The target is L-xylulose reductase from Protostomia.

Target sequence: MEISFVGKCALVTGATKGIGREIAKQLAKYGAKVIALGRSVPLLESLKNESPTIETIAVDLSDWNATKTALKDINNIDYLVNNAGLAILEPLLQVTEDHVDQ

Starting nanobody, numbered sequentially like the target: QVQLVESGGGLVQPGGSLRLSCAASRSLSSFAEVGWYRQAPGKERESVASHPKYSTINYADSVKGRFTISRDNAKNTVYLQMNSLKPEDTAVYYCTTRRFFSAELSWGQGTQVTVSS

Backbone model:
């Protein structure tokens, strides 16, 4: 059995450093469409330079309206990796799941 | 597939200005990034300006303060305003777009900019 995420979309919160950053890079390495969320523009740019297929979004997840706006065009999330430990996870899933119907 | 058509190039004196336009065959909102590259004779292509949809605009150090990338989503057009032009800016300028989740750029045919006395 090959491990592959090709055709799958993953949203990774807290992706600018540490475990979240490494998870984002590994998911992209195995073919996932990765959306990396974090607050630090320089760290997200560094991540993009290392993994050019990752899409980065600089957003403060404690600001729900900014988060909804940043994600409004993103559809079909298959995996959510909540590395940021944010209490708004359920609202985030609802925004993304409005576009995930199989 | 996207078609990108640049215009606005030409011959200009040092210190002059030009505005390049790039018409896209698809909505600009569908791209993760739009940008401009250039290639001078005998040199490799280099990024001039990058306008990601969800991140900050970036410029090459050699053009900061002189060049401004912008977009008009209603017209599906990307612009590069080039001020204080120098002979070193002489190059073929290419409009680029990048789809989401791809490192691959789509390229226009290019427009020649020549800065010479």
């Amino acid at each position: 059995m090959e491990i592959s995420f090709v055709g799958k979309c993953a949203l990774v919160t807290g992706a600018t450093k540490g475990i979240g950053r490494e998870i984002a890079k590994q998911l992209a390495k195995y073919g996932a469409k990765v959306i990396a969320l974090g607050r630090s523009v320089p760290l997200l740019e560094s991540l993009k330079n290392e993994s050019p297929t990752i899409e980065t979004i600089a957003v403060d997840l404690s600001d729900w309206n900014a988060t909804k706006t940043a994600l409004k065009d993103i559809n079909n999330i298959d995996y959510l990796v909540n590395n940021a430990g944010l209490a708004i996870l359920e609202p985030l899933l609802q925004v993304t799941e409005d576009h995930v119907d199989q | 597939q996207v078609q990108l058509v640049e215009s606005g190039g030409g011959l200009v004196q040092p210190g002059g200005s030009l505005r390049l336009s790039c018409a896209a065959s698809r909505s600009l909102s569908s791209f993760a990034e739009v940008g401009w590259y250039r290639q001078a004779p005998g040199k490799e292509r280099e990024s001039v300006a990058s306008h990601p949809k969800y991140s900050t605009i970036n410029y090459a150090d050699s053009v900061k303060g002189r060049f401004t990338i912008s977009r008009d989503n209603a017209k599906n057009t990307v612009y590069l305003q080039m001020n204080s032009l120098k002979p070193e800016d002489t190059a073929v300028y290419y409009c680029t777009t990048r789809r989401f989740f791809s490192a691959e750029l789509s390229w226009g045919q290019g427009t020649q900019v020549t800065v010479s006395s």

All structures and binding changes described here are computational predictions, not laboratory measurements.

Mutant 1 carries F101T in the binder's CDR3. F101 lies against target strand residues K33, V34, I35 and E55, with a backbone hydrogen bond to E55. Predicted affinity decreases sharply, and no reliable pose is found. Threonine is probably too small and polar to cover this patch.

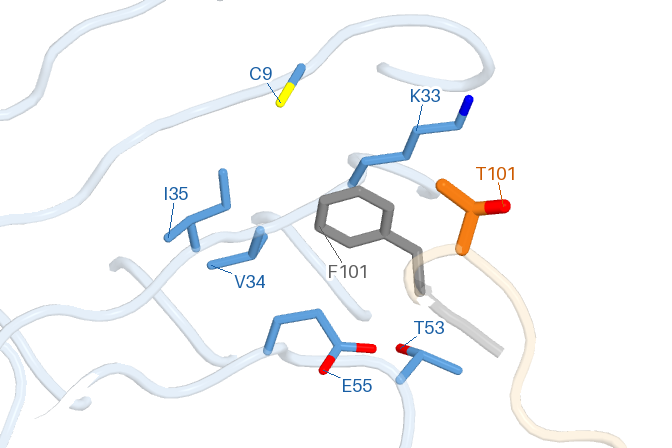
F101T on the earlier pose near target K33, V34, I35 and E55, with the old side chain gray, the new one orange and target residues blue. Dashes in these pictures mark polar contacts in a single prediction; the text counts only contacts that most of the models share.

Mutant 2 combines Y54V and T56P in CDR2 with F100E in CDR3. Y54 rests on target I57, binder T56 grazes target V41 and E45, and F100 meets target E55. Predicted affinity decreases steeply, leaving no credible pose. A glutamate beside E55 may be repelled, but the three effects cannot be separated.

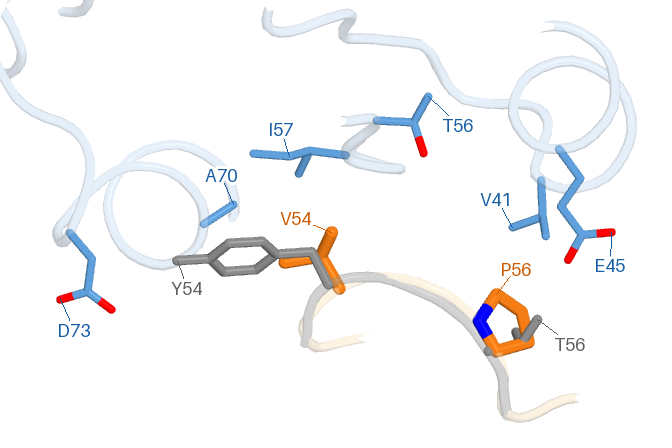
Y54V and T56P on the earlier pose, near target V41, E45 and I57.

Mutant 3 makes T56V alone, at the threonine that skims target V41 and E45. Predicted affinity increases, and this mutant becomes the incumbent. Valine settles against V41, where exchanging a hydroxyl for a methyl likely suits the nonpolar neighbor.

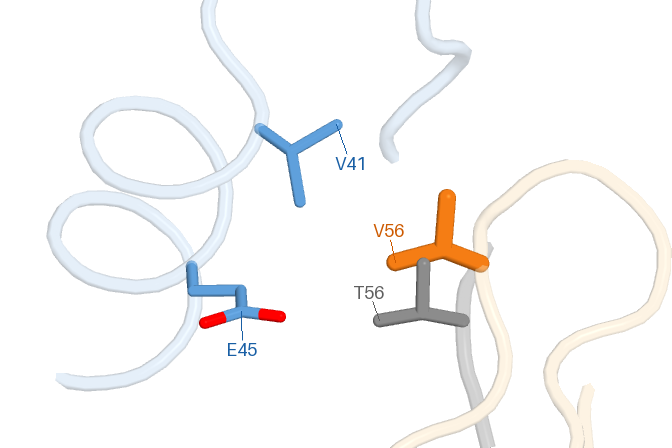
T56V with target V41 and E45.

Mutant 4, F101L, replaces the ring covering target K33, V34, I35 and E55. Predicted affinity decreases. Leucine keeps the backbone hydrogen bond and reaches target C9 but loses V34. Binder Y54 gains a backbone bond to target A58, and both Y54 and F100 lean on target D73. These gains apparently cannot replace a broad aromatic face.

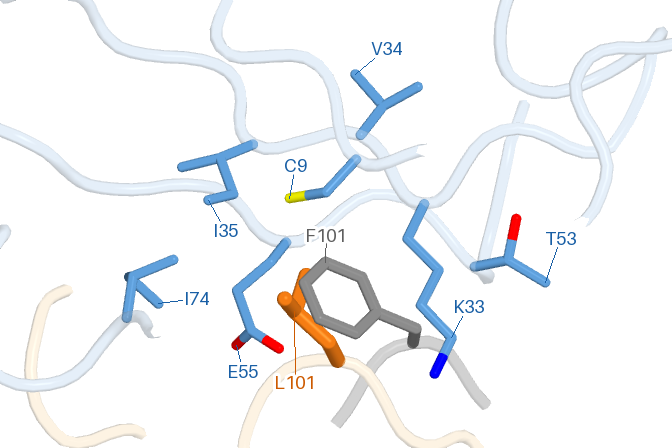
F101L with target C9, K33, V34, I35 and E55.

Mutant 5 joins S55V and R98L to F101L. Binder S55 brushes target T56, F101 covers the strand patch, and R98 in CDR3 forms a salt bridge with target E55 while lying near the like-charged K48. A large decrease in predicted affinity follows, without a dependable pose. Losing the salt bridge may compound the cost of F101L.

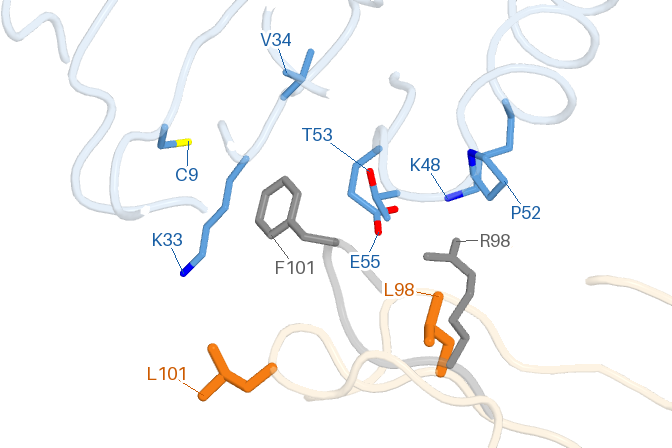
F101L and R98L on the earlier pose, near target K33, V34, K48 and E55.

Mutant 6, R98M, changes only the arginine paired with target E55. Predicted affinity decreases markedly, and the model cannot place the binder reliably. Methionine is long but uncharged, suggesting that the salt bridge outweighs any repulsion from target K48.

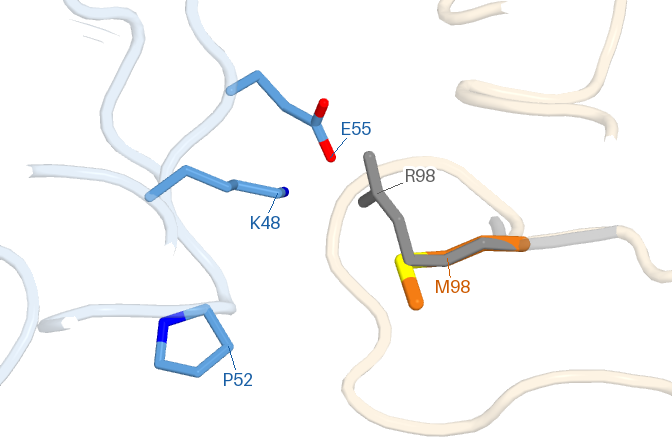
R98M on the earlier pose, near target K48, P52 and E55.

Mutant 7 introduces S55Y at the CDR2 serine that lightly touches target T56. The result is a decrease in predicted affinity. The tyrosine contacts target V41, L44, E45 and A58 and hydrogen bonds to the V41 backbone. These added contacts do not explain the loss.

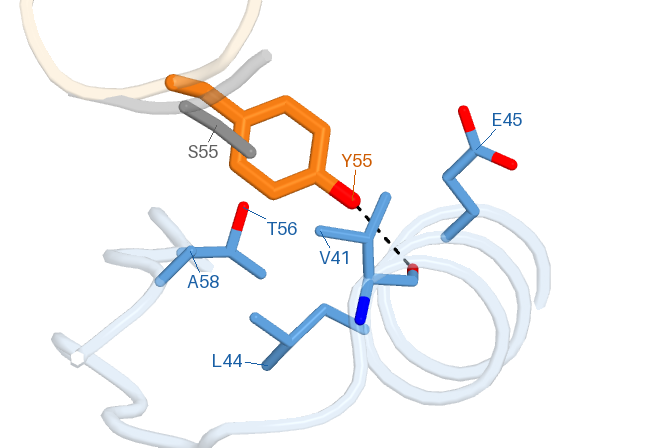
S55Y with target V41, L44, E45 and A58.

Mutant 8 carries V56I, F100L and A103G, whose original residues touch target V41, E55 and P52, respectively. Predicted affinity decreases greatly, and no pose is trustworthy. Glycine may give up the P52 contact and loosen CDR3, though no single mutation can be blamed.

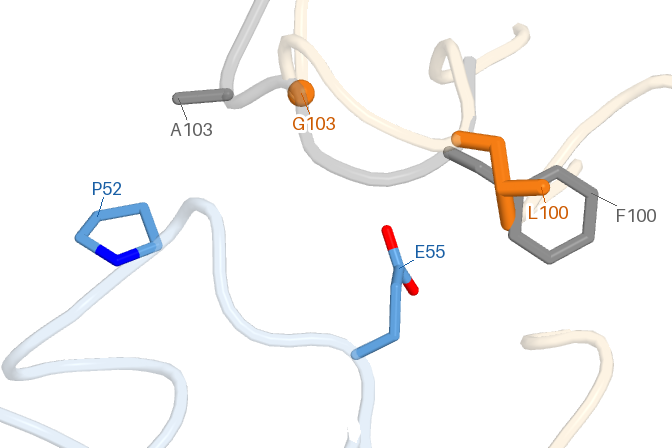
F100L and A103G on the earlier pose, near target P52 and E55.

Mutant 9 is Y54D. In the incumbent, Y54 nestles against target I57, A70 and I74 and hydrogen bonds to D73. Predicted affinity decreases sharply, with no convincing pose. Aspartate would bring negative charge to a largely nonpolar site beside D73, a likely mismatch.

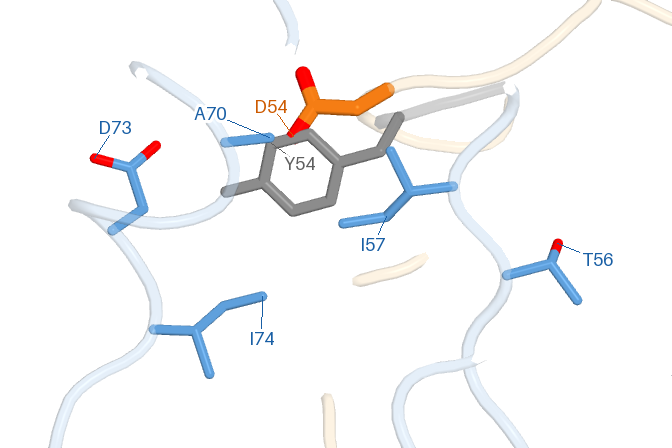
Y54D on the earlier pose, near target I57, A70, D73 and I74.

Mutant 10 combines Y54W, S55D and F101S, altering the tyrosine beside target I57, the serine near target T56 and the ring on target I35. Predicted affinity shows a large decrease, and docking becomes uncertain. Given the F101T result, serine at 101 could be sufficient cause.

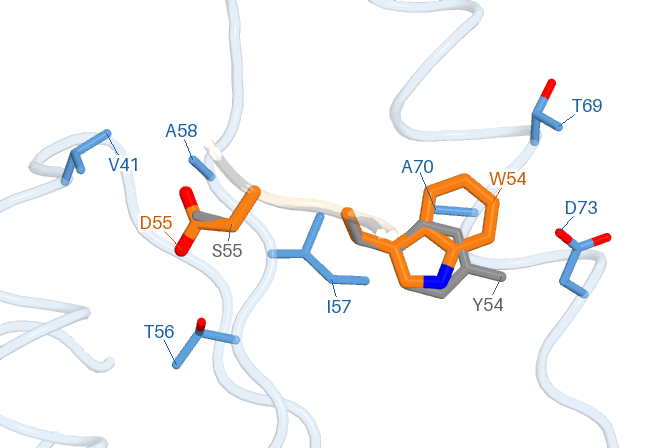
Y54W and S55D on the earlier pose, near target T56, I57, A70 and D73.

Mutant 11, R98Y, puts an aromatic residue in place of the salt bridge partner of target E55. Predicted affinity decreases steeply, and no firm pose emerges. As with methionine, bulk seems unable to stand in for positive charge.

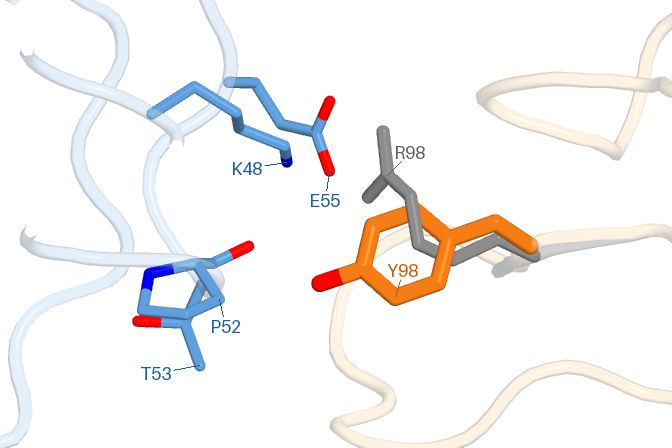
R98Y on the earlier pose, near target K48, P52 and E55.

Mutant 12 brings together Y54K, V56I and S102T. Y54 contacts target I57, A70, D73 and I74, V56 meets target V41, and S102 skirts target P52, T53 and E55. Predicted affinity decreases heavily, with the placement unresolved. Lysine may suit the nonpolar site poorly, but V56I, shared with mutant 8, is also a suspect.

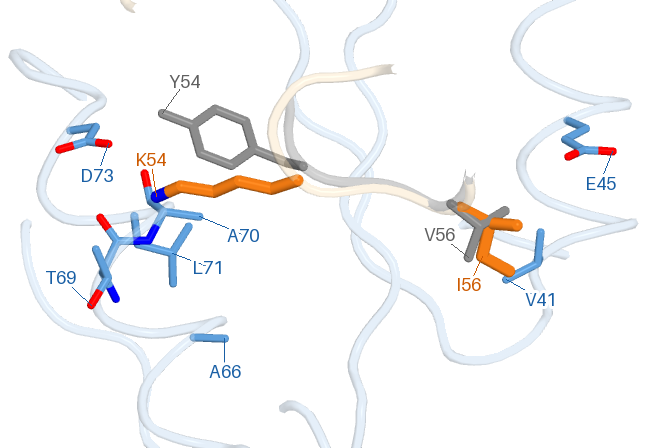
Y54K and V56I on the earlier pose, near target V41, A70 and D73.

Mutant 13 carries P52R, R98K and A103D. Binder P52 in CDR2 has no stable contact, R98 pairs with target E55, and A103 touches target P52. Predicted affinity decreases, and the pose shifts. R52 forms a salt bridge with target E45 and lies along K48, while K98 and D103 make no lasting contact. Binder S27 replaces Y54 as a hydrogen bond partner of target D73, and binder K53 engages target A70. The new contacts probably do not repay those lost by CDR3.

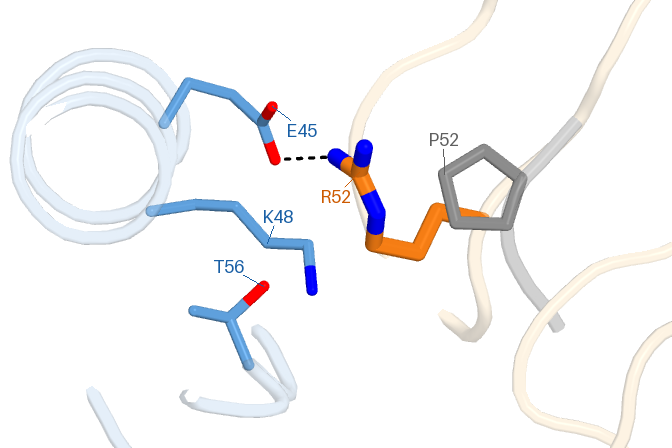
P52R with target E45, K48 and T56.

Mutant 14, Y54G, removes the side chain touching target I57, A70, D73 and I74. Predicted affinity is essentially unchanged, and the incumbent stays. In a shifted pose, G54 makes backbone hydrogen bonds with target T56, binder S27 and S29 bond to target D73, and binder K53 covers target I57, while V56 leaves target V41. This rearrangement appears to compensate for the missing ring.

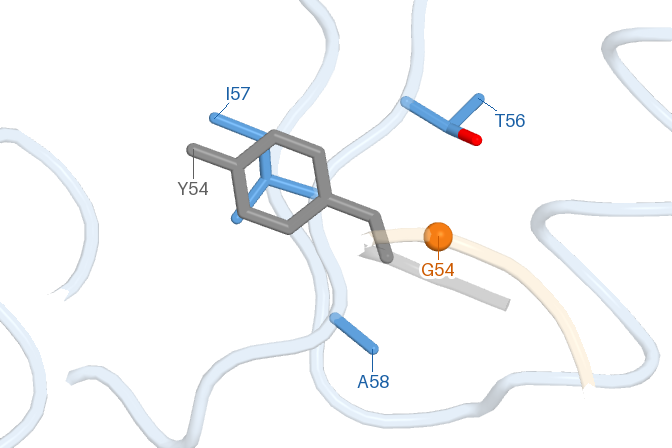
Y54G with target T56, I57 and A58, the old binder laid onto the new pose.

Mutant 15 combines Y54T, S55I and F100R, at residues next to target I57, T56 and E55, respectively. The decrease in predicted affinity is large, and the pose is unreliable. Threonine may offer neither a ring's coverage nor glycine's flexibility, although its effect is not isolated.

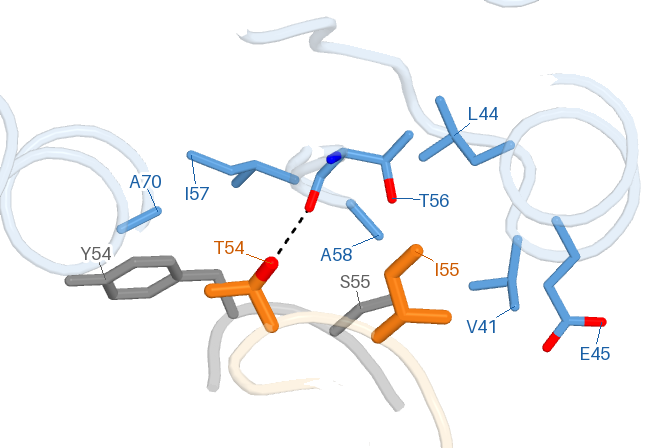
Y54T and S55I with target T56, I57, A58 and A70.

Mutant 16 makes V56A, F100W and F101I, where the incumbent contacts target V41, E55 and the K33 to I35 stretch. Predicted affinity decreases strongly, without a settled pose. Loss of the ring at 101 is a plausible contributor, as in the single mutants there.

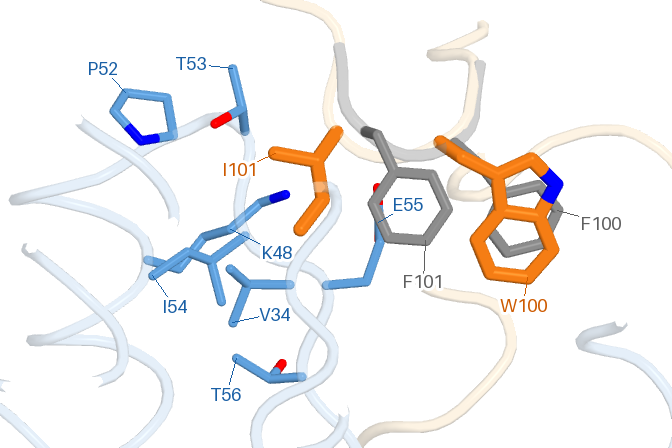
F101I and F100W on the earlier pose, near target V34, E55 and T56.

Mutant 17 tests Y54W alone, replacing the tyrosine that touches target I57, A70 and I74 and bonds to D73. Predicted affinity increases, making this the new incumbent. Tryptophan gives up the hydrogen bond and spreads across target I35, E55, I57 and I74. Its larger ring probably covers this mostly nonpolar surface better, and the loss in mutant 10 likely came from the accompanying mutations.

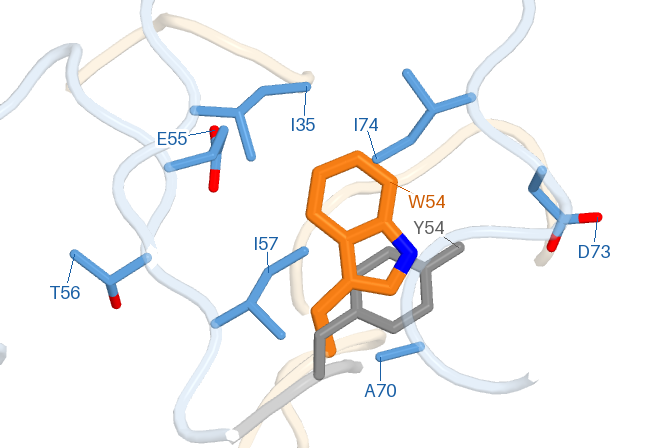
Y54W with target I35, E55, I57 and I74.

Mutant 18 carries S55Y, R99L and F100L. Binder S55 grazes target T56, while R99 skims target E55 and F100 rests against it. Predicted affinity increases, and all three mutations are carried forward. Y55 lies on target T56, hydrogen bonding to it and to the backbones of T56 and A58. The leucines keep their predecessors' contacts, and W54 trades target I35 and I74 for A70, bonding to its backbone. Y55 sits differently than in mutant 7, so its value may depend on its neighbors, but the gain cannot be assigned to one mutation.

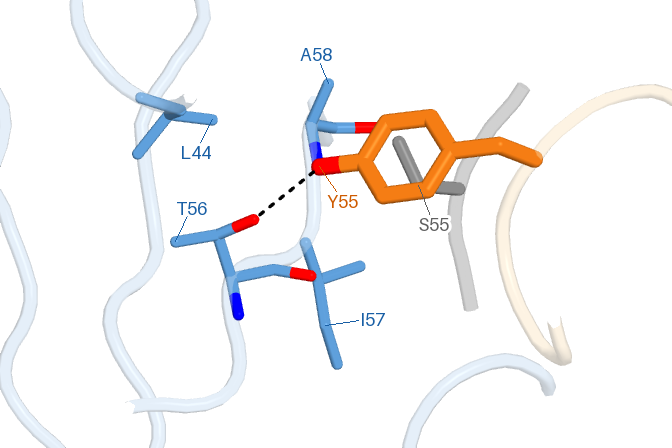
S55Y with target L44, T56, I57 and A58.

Mutant 19 combines R98G, L99D and S102N. R98 pairs with target E55, L99 only brushes it, and S102 lies loosely by target K48, P52, T53 and E55. Predicted affinity decreases sharply, and no credible pose remains. Removing the salt bridge while adding an acid near E55 is a likely cause.

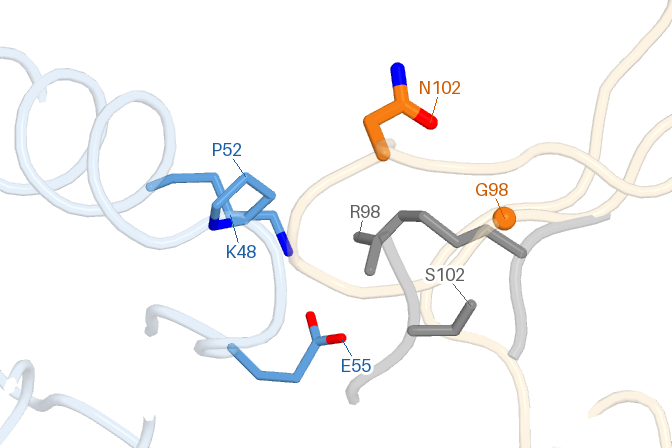
R98G and S102N on the earlier pose, near target K48, P52 and E55.

The best design is mutant 18, which differs from the start by Y54W, S55Y, T56V, R99L and F100L. Its predicted affinity is far higher than that of the starting nanobody, and its modelled interface is moderately confident.

Final sequence: QVQLVESGGGLVQPGGSLRLSCAASRSLSSFAEVGWYRQAPGKERESVASHPKWYVINYADSVKGRFTISRDNAKNTVYLQMNSLKPEDTAVYYCTTRLLFSAELSWGQGTQVTVSS

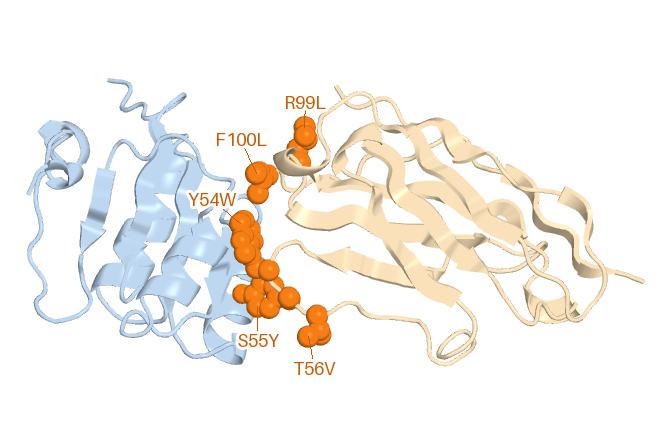
The final complex, with the target pale blue, the binder pale orange and side chains that differ from the start as orange spheres.

The predictions favor a binder centered on the target's E55 to A58 strand. In CDR3, they call for arginine at 98 to pair with target E55 and phenylalanine at 101 to cover target K33, V34 and I35. Leucine is accommodated at 99 and 100, and A103 rests on target P52. In CDR2, K53 pairs with target D73, and tryptophan is preferred at 54, against target I57 and A70. Valine improves on threonine at 56, although its V41 contact is not evident in the final model. Tyrosine at 55 is favored only alongside W54, L99 and L100, where it bonds to the target strand.

The predictions argue against removing the charge at 98, shrinking the ring at 101, or placing an acid at 54. Additional contacts alone do not ensure higher predicted affinity, particularly when the CDR3 anchors are weakened.